User: What is the target, and where on it does the binder sit?

Expert: The target is a DUF1018 domain-containing protein, and the sequence may cover just one domain of it. The site combines a helix near its C-terminus, which offers hydrophobic side chains and a lysine, with nearby helices and loops bearing tyrosines and charged residues. All structures and binding effects discussed here come from computation, not measurement.

User: Here is the target sequence: MTAKPLSPAQLKKIQTMFGKLGFEPEDKQGIISSLTNGRATSTKDITFDEAKYLINYLVGQAEPDKVTYQEQCRKVIGRIYRLSYEIGMSYGDTPEDKLMNCAKINKFCRERGAVKKNINEMNLQELKKTHKQFEAILQNNFDNAIRQLIRKSINQKVVMK

And this is the starting design, a 63-residue minibinder: SKQEREDEAFVAMLYQIAGIAKSPDLTPEEKQSILDRNVPFYSRLTGVSEENVQKLVDAFLAL

The two are predicted to dock like this:
Amino acid sequence: MTAKPLSPAQLKKIQTMFGKLGFEPEDKQGIISSLTNGRATSTKDITFDEAKYLINYLVGQAEPDKVTYQEQCRKVIGRIYRLSYEIGMSYGDTPEDKLMNCAKINKFCRERGAVKKNINEMNLQELKKTHKQFEAILQNNFDNAIRQLIRKSINQKVVMK
Amino acid sequence: SKQEREDEAFVAMLYQIAGIAKSPDLTPEEKQSILDRNVPFYSRLTGVSEENVQKLVDAFLAL
């Protein structure tokens, strides 16, 4: 409920981004007016939350590939975590189990991983390499008997009710 | 839908049971303990009875 004003750091960032993107004064005024539903036309008159939103918007205009890159990283990390369950590294579903699973994944990556880093220190290429390593572990762990039993169990699921 | 979630969970359960059963980092005793501890969770997640989940666990451990 409190309408906290933007911080000096936010103001400086926004002014820098407007300059970098080449906005004319009329464009800035239009953006500020639209952001505030007509309440303000000057950057210095926006709230902290409005400034936070505006900064994210301007960064997306200047660096659209960076937002997409972060989303790609997040998706690959998710695939690695899912694979960690399928290879028997991760298990359980309590908050305590999740902390241990995270620690086990990072320990594996640091000690036996192709990249020798914690997951959150990896760039997209390194994450993709790690993902491929986890896929290879899955394929190497399963022989034909295991694959046949999985396939048989899937086919017989309807009778297990 | 609930059926779709349970179907996806069933496949995920099979892969996890297989992964634990074949893990090079676990002793046979650890494999048994981990899988036995998770039978109720697998049953809740998939809608499969605990008895039938246990049969699947036993089958994978026997390979």

How do they fit together?

Expert: The binder has three helices. The first lies against the target's Tyr85, Phe142, Ile150 and Ile154, the second reaches Tyr91 and Asp93, and the third meets Ile146, Leu149 and Met160. Each trial edits the binder and is compared with the current lead, initially this design.

User: The first trial changes phenylalanine 41 to threonine. In helix 2, the phenylalanine rests against the target's Asp93. What happens?

Expert: The modelled interface improves, and this variant becomes the current lead. Thr41 only grazes Asp93. A hydrophobic ring is a poor neighbour for a carboxylate, so a small polar residue probably suits the spot better.

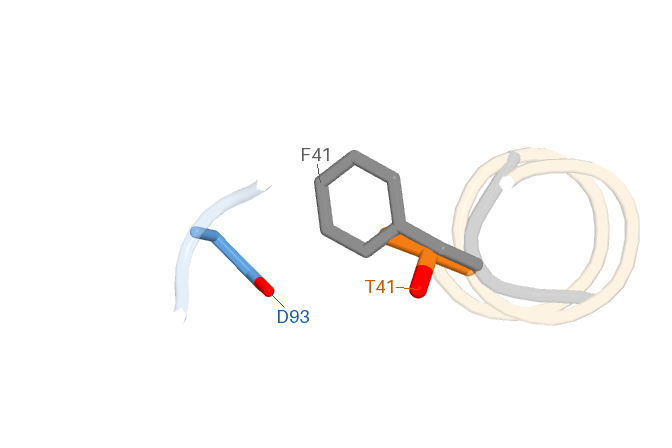
Phenylalanine 41 to threonine beside the target's Asp93, with the old side chain gray, the new one orange and target residues blue. Dashes in these pictures mark polar contacts in a single prediction; the text follows the consensus of the predictions, so the two can differ.

User: What about phenylalanine 60 to leucine? That ring, in helix 3, lies against the target's Ile146, Leu149 and Ile150.

Expert: Predicted affinity is lower, so Phe60 stays. Leucine keeps only the contact with Leu149, and seems too small to span the hydrophobic patch that the ring covers.

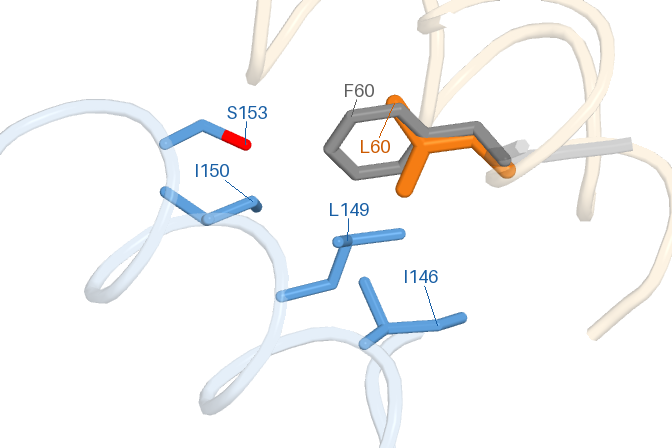
Phenylalanine 60 to leucine, with the target's Ile146, Leu149, Ile150 and Ser153.

User: Isoleucine 20 to lysine alters a helix 1 residue that sits against the target's Tyr91. How does it fare?

Expert: The variant is far less likely to bind, by the model, and is set aside. It has no reliable predicted placement, so its contacts are unknown. Plausibly, a charged, flexible chain cannot replace a compact hydrophobic one against the tyrosine ring.

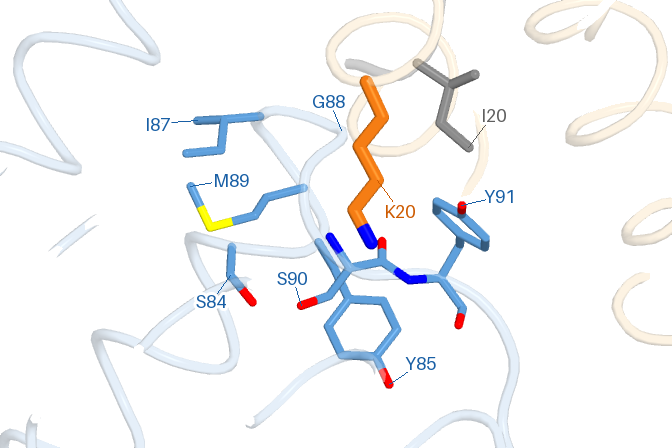
Isoleucine 20 to lysine, overlaid on the earlier design's pose, with target residues Ser84 through Tyr91.

User: And leucine 63 to phenylalanine? This terminal residue touches the target's Ala145, Ile146 and Leu149.

Expert: That edit is predicted to weaken binding, and Leu63 remains. The ring meets the same residues, and the binder's Phe10 even gains contact with the target's Ile154. The contacts don't explain the decline, though leucine's shape may simply fit better.

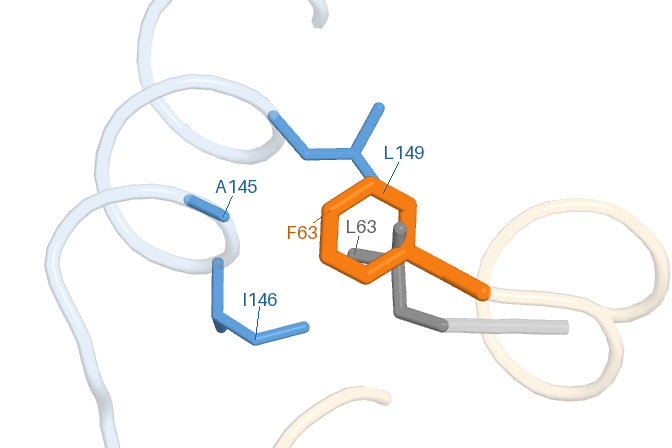
Leucine 63 to phenylalanine, with the target's Ala145, Ile146 and Leu149.

User: What comes of threonine 41 to isoleucine, where the threonine just brushes the target's Asp93?

Expert: The modelled interface deteriorates, so threonine is kept. Ile41 also only skims Asp93, while the binder's Ile20 loses contact with the target's Tyr91. Both phenylalanine and isoleucine fare worse than threonine here, suggesting a preference for something small and polar beside the aspartate.

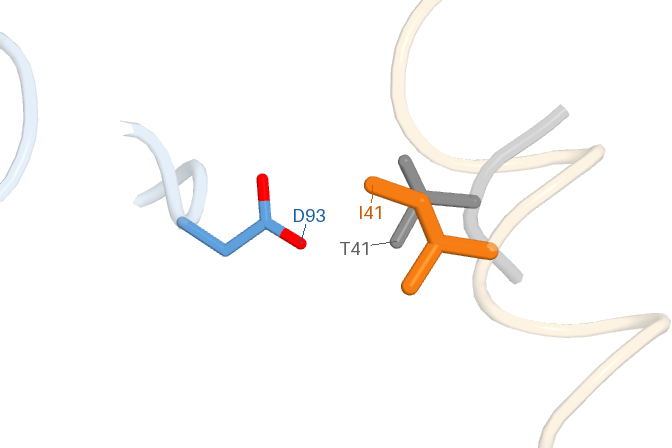
Threonine 41 to isoleucine, next to the target's Asp93.

User: Threonine 46, in helix 2, has only a glancing contact with the target's Lys157. What does threonine 46 to leucine do?

Expert: Predicted affinity is about the same, and the current lead stands. Leu46 has no consistent contact with the target, so the position is probably peripheral. Elsewhere, the binder's Lys22 and Ala59 pick up the target's Phe142 and Leu149 respectively, with no evident benefit.

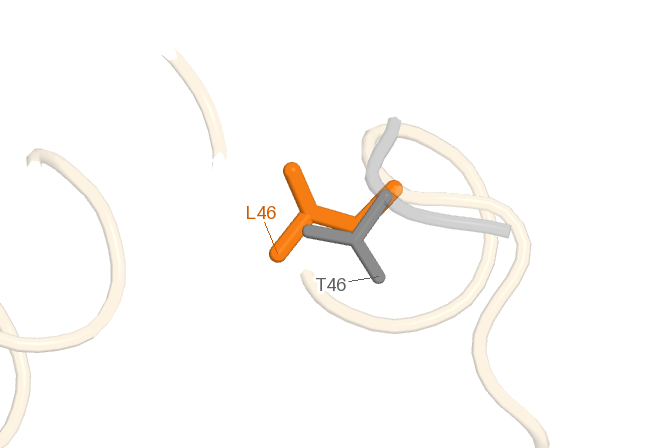
Threonine 46 to leucine, with no target residue near enough to draw.

User: How about leucine 14 to phenylalanine? The leucine, midway along helix 1, nestles against the target's Ile150, Ser153 and Ile154.

Expert: Binding is predicted to weaken greatly, and the edit is dropped. The model cannot place this variant with confidence. Both residues are hydrophobic, so the likely trouble is a bulky, rigid ring in a space that fits leucine.

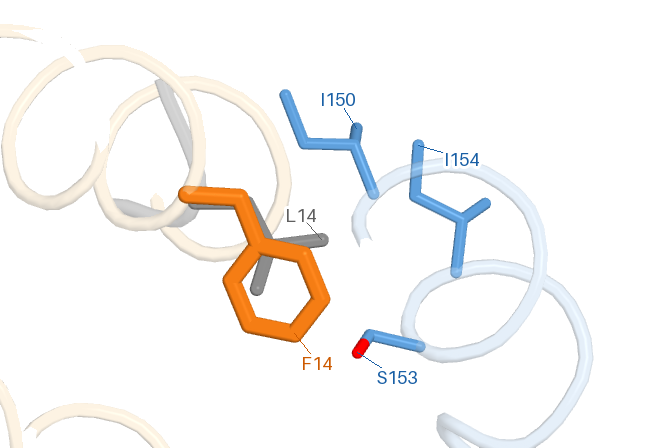
Leucine 14 to phenylalanine, with the target's Ile150, Ser153 and Ile154.

User: Glutamate 6 to aspartate comes early in helix 1, where the glutamate lightly touches the target's Lys157. What is the result?

Expert: Predicted affinity is much higher, and Asp6 joins Thr41 in the current lead. Asp6 makes a backbone hydrogen bond to Lys157. The shorter side chain keeps its charge and may let this end of the helix settle closer, though that bond alone hardly explains so large a gain.

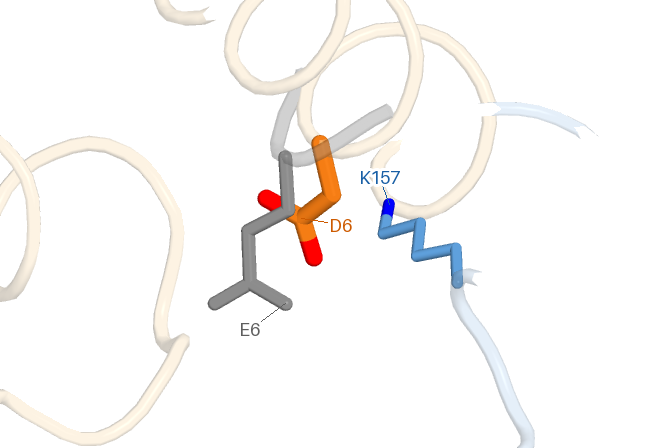
Glutamate 6 to aspartate, near the target's Lys157.

User: What happens with tyrosine 15 to lysine? This helix 1 tyrosine lies against the target's Glu86, Phe142 and Ile150.

Expert: By the model, binding becomes far less likely, so Tyr15 is retained. No dependable pose emerges for the variant. Lysine could in principle pair with Glu86, but that apparently cannot replace a broad ring against Phe142 and Ile150.

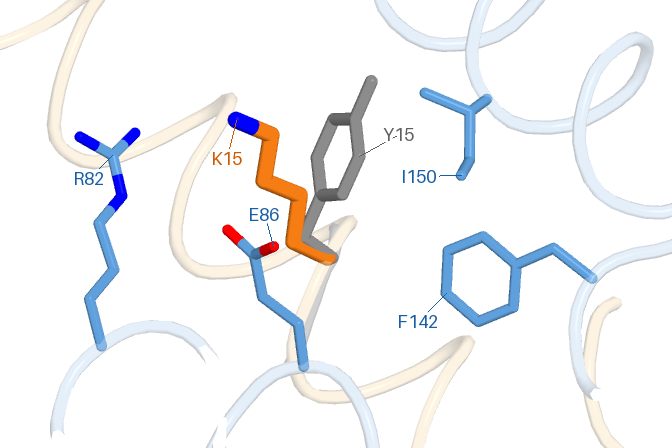
Tyrosine 15 to lysine, overlaid on the earlier design's pose, with the target's Arg82, Glu86, Phe142 and Ile150.

User: And phenylalanine 10 to histidine, in helix 1, where the ring contacts the target's Ser153 and Lys157?

Expert: The modelled interface holds roughly level, and the current lead keeps Phe10. Histidine stays against Lys157 but not Ser153, and the binder's Asp6 loses its hydrogen bond to Lys157. Either flat ring seems to serve here, and that hydrogen bond appears dispensable in this variant.

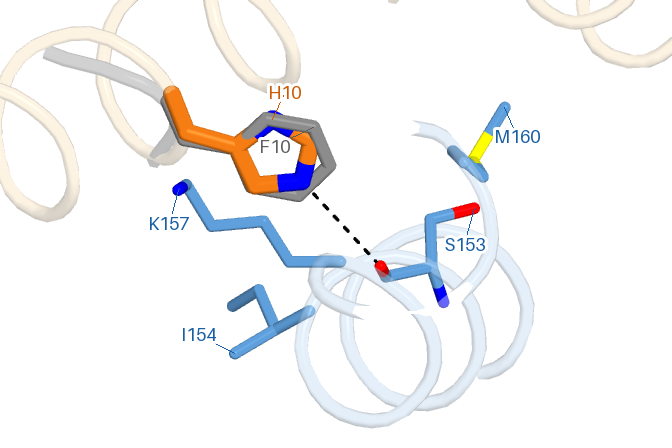
Phenylalanine 10 to histidine, with the target's Ser153, Ile154, Lys157 and Met160.

User: In the current lead, helix 3's Leu56 only grazes the target's Ser153. How does leucine 56 to isoleucine turn out?

Expert: Predicted affinity is much lower, and leucine stays. Ile56 makes no stable contact with the target, but losing so faint a touch doesn't account for the drop. Isoleucine branches nearer the backbone, which may disturb the helix or the binder's own packing.

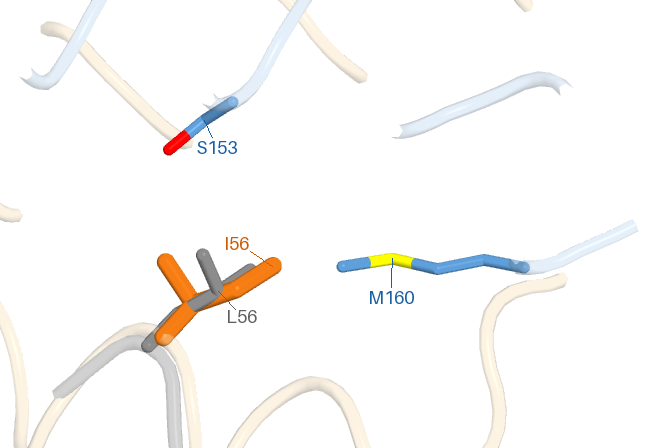
Leucine 56 to isoleucine, with the target's Ser153 and Met160.

User: What about aspartate 25 to histidine? The aspartate, in the loop after helix 1, forms a salt bridge with the target's Arg112.

Expert: The modelled interface deteriorates sharply, so Asp25 remains. The variant's position on the target is uncertain. Histidine lacks the negative charge that pairs with arginine, which suggests the salt bridge helps anchor this loop.

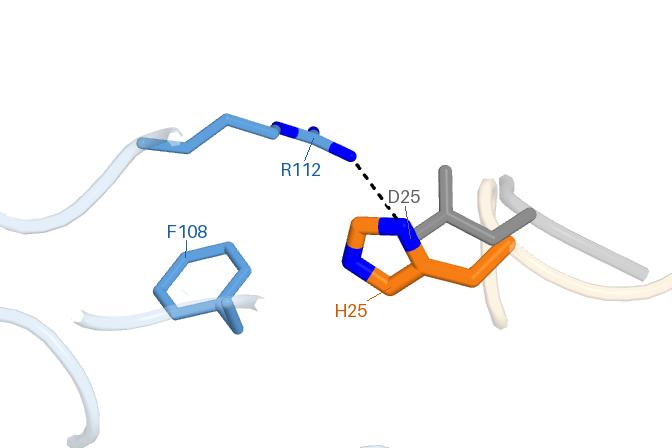
Aspartate 25 to histidine, with the target's Phe108 and Arg112.

User: Leucine 14 to lysine returns to the residue against the target's Ile150, Ser153 and Ile154. What does the model say?

Expert: This variant is much less likely to bind, by the model, and is not carried forward. It yields no trustworthy pose. Burying a charge between isoleucines is probably costly, and together with the phenylalanine result, this implies that both shape and hydrophobicity matter here.

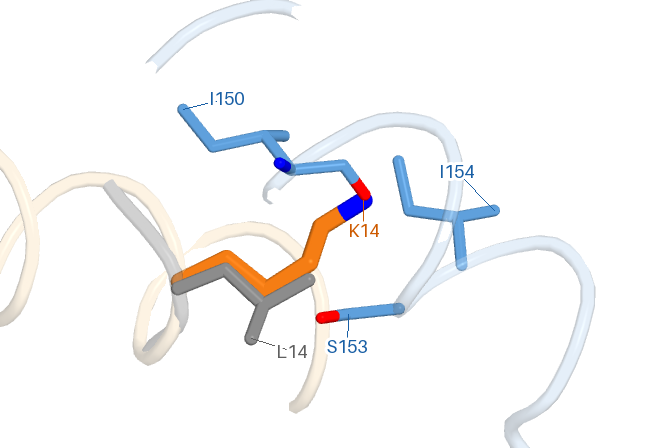
Leucine 14 to lysine, overlaid on the earlier design's pose, with the target's Ile150, Ser153 and Ile154.

User: In the current lead, Arg44 of helix 2 makes a salt bridge with the target's Asp93. What follows from arginine 44 to methionine?

Expert: The edit is predicted to weaken binding substantially, and arginine is kept. Met44 has no lasting target contact, and the salt bridge between the binder's Lys22 and the target's Asp143 also disappears. The binder's Phe10 gains contact with the target's Ile154, which presumably cannot offset the lost charge pairing.

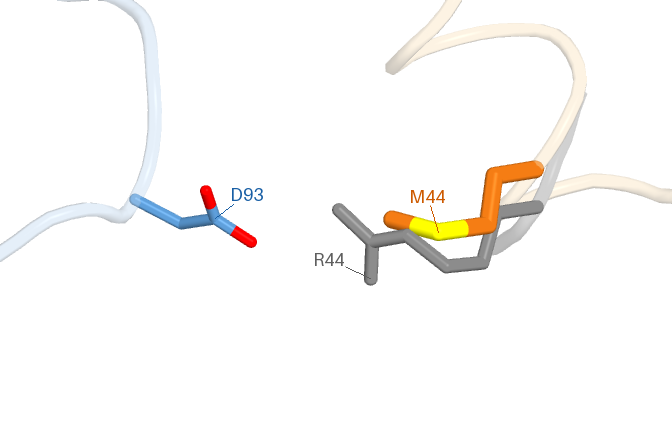
Arginine 44 to methionine, beside the target's Asp93.

User: And asparagine 52 to leucine, in helix 3, where the asparagine now only brushes the target's Met160?

Expert: There is little change in predicted affinity, so the current lead is unaltered. Leucine touches Met160 just as lightly. The position probably sits too far out for added hydrophobicity to help.

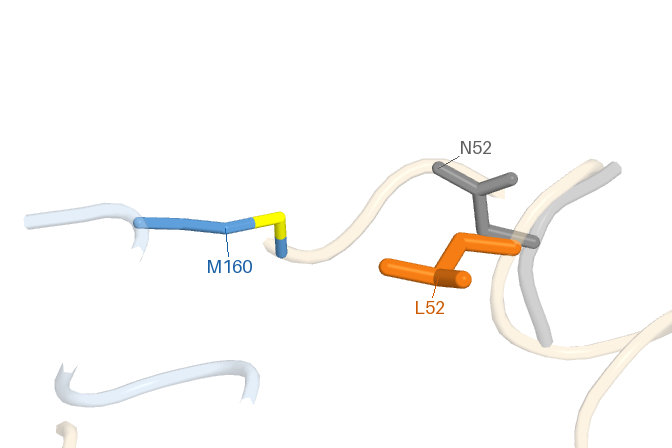
Asparagine 52 to leucine, near the target's Met160.

User: Glutamine 16 to asparagine changes a helix 1 residue resting on the target's Tyr85. How does it fare?

Expert: The edit is predicted to strengthen binding and enters the current lead. Asn16 still lies against Tyr85 and adds hydrogen bonds to the backbone of the target's Tyr85 and Ser90. The binder's Ile20 and Leu45 also gain contact with the target's Gly88 and Asp93 respectively. The shorter side chain likely holds its amide at a better distance from that backbone.

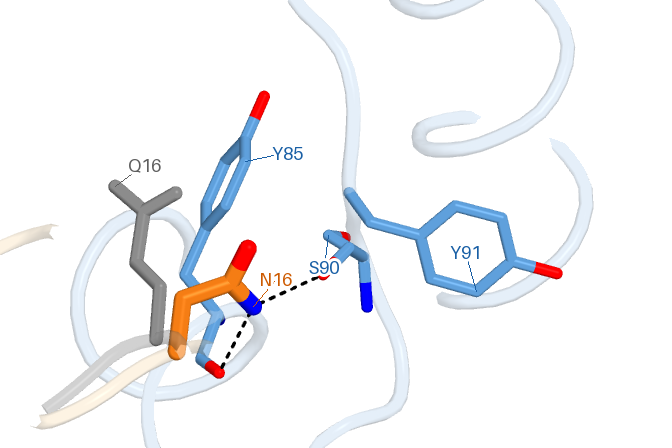
Glutamine 16 to asparagine, with the target's Tyr85, Ser90 and Tyr91.

User: Which design comes out best overall?

Expert: The one combining phenylalanine 41 to threonine, glutamate 6 to aspartate and glutamine 16 to asparagine. Its predicted affinity is far higher than the starting design's, and its interface is modelled with confidence.

Its sequence is: SKQERDDEAFVAMLYNIAGIAKSPDLTPEEKQSILDRNVPTYSRLTGVSEENVQKLVDAFLAL

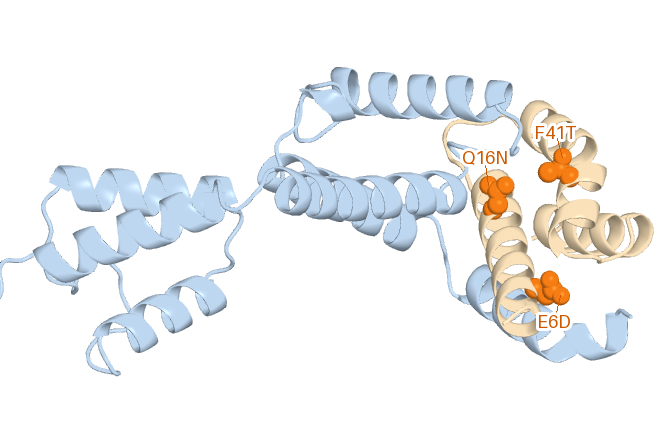
The whole final complex, with the target pale blue, the binder pale orange and the side chains that differ from the start as orange spheres.

User: So what does this target want from a binder?

Expert: The predictions favor a closely fitted hydrophobic centre. On the binder, that means Leu14 against the target's Ile150 and Ile154, Tyr15 against Phe142 and Ile150, Ile20 against Tyr91, Phe60 across Ile146, Leu149 and Ile150, and Leu63 beside Ala145. Leucine is also preferred at 56, perhaps for the binder's own structure.

Around that centre, they favor complementary charges, with the binder's Asp25 facing the target's Arg112 and its Arg44 facing Asp93. Short polar side chains do well too: Asp6 near the target's Lys157, Asn16 at the backbone of Tyr85 and Ser90, and Thr41 beside Asp93. Binder positions 10, 46 and 52 tolerate the replacements tried.

The predictions argue against lysine at 14, 15 or 20, phenylalanine at 14 or 63, a smaller residue at 60, isoleucine at 56, bulky hydrophobic residues at 41, and removing the charge at 25 or 44.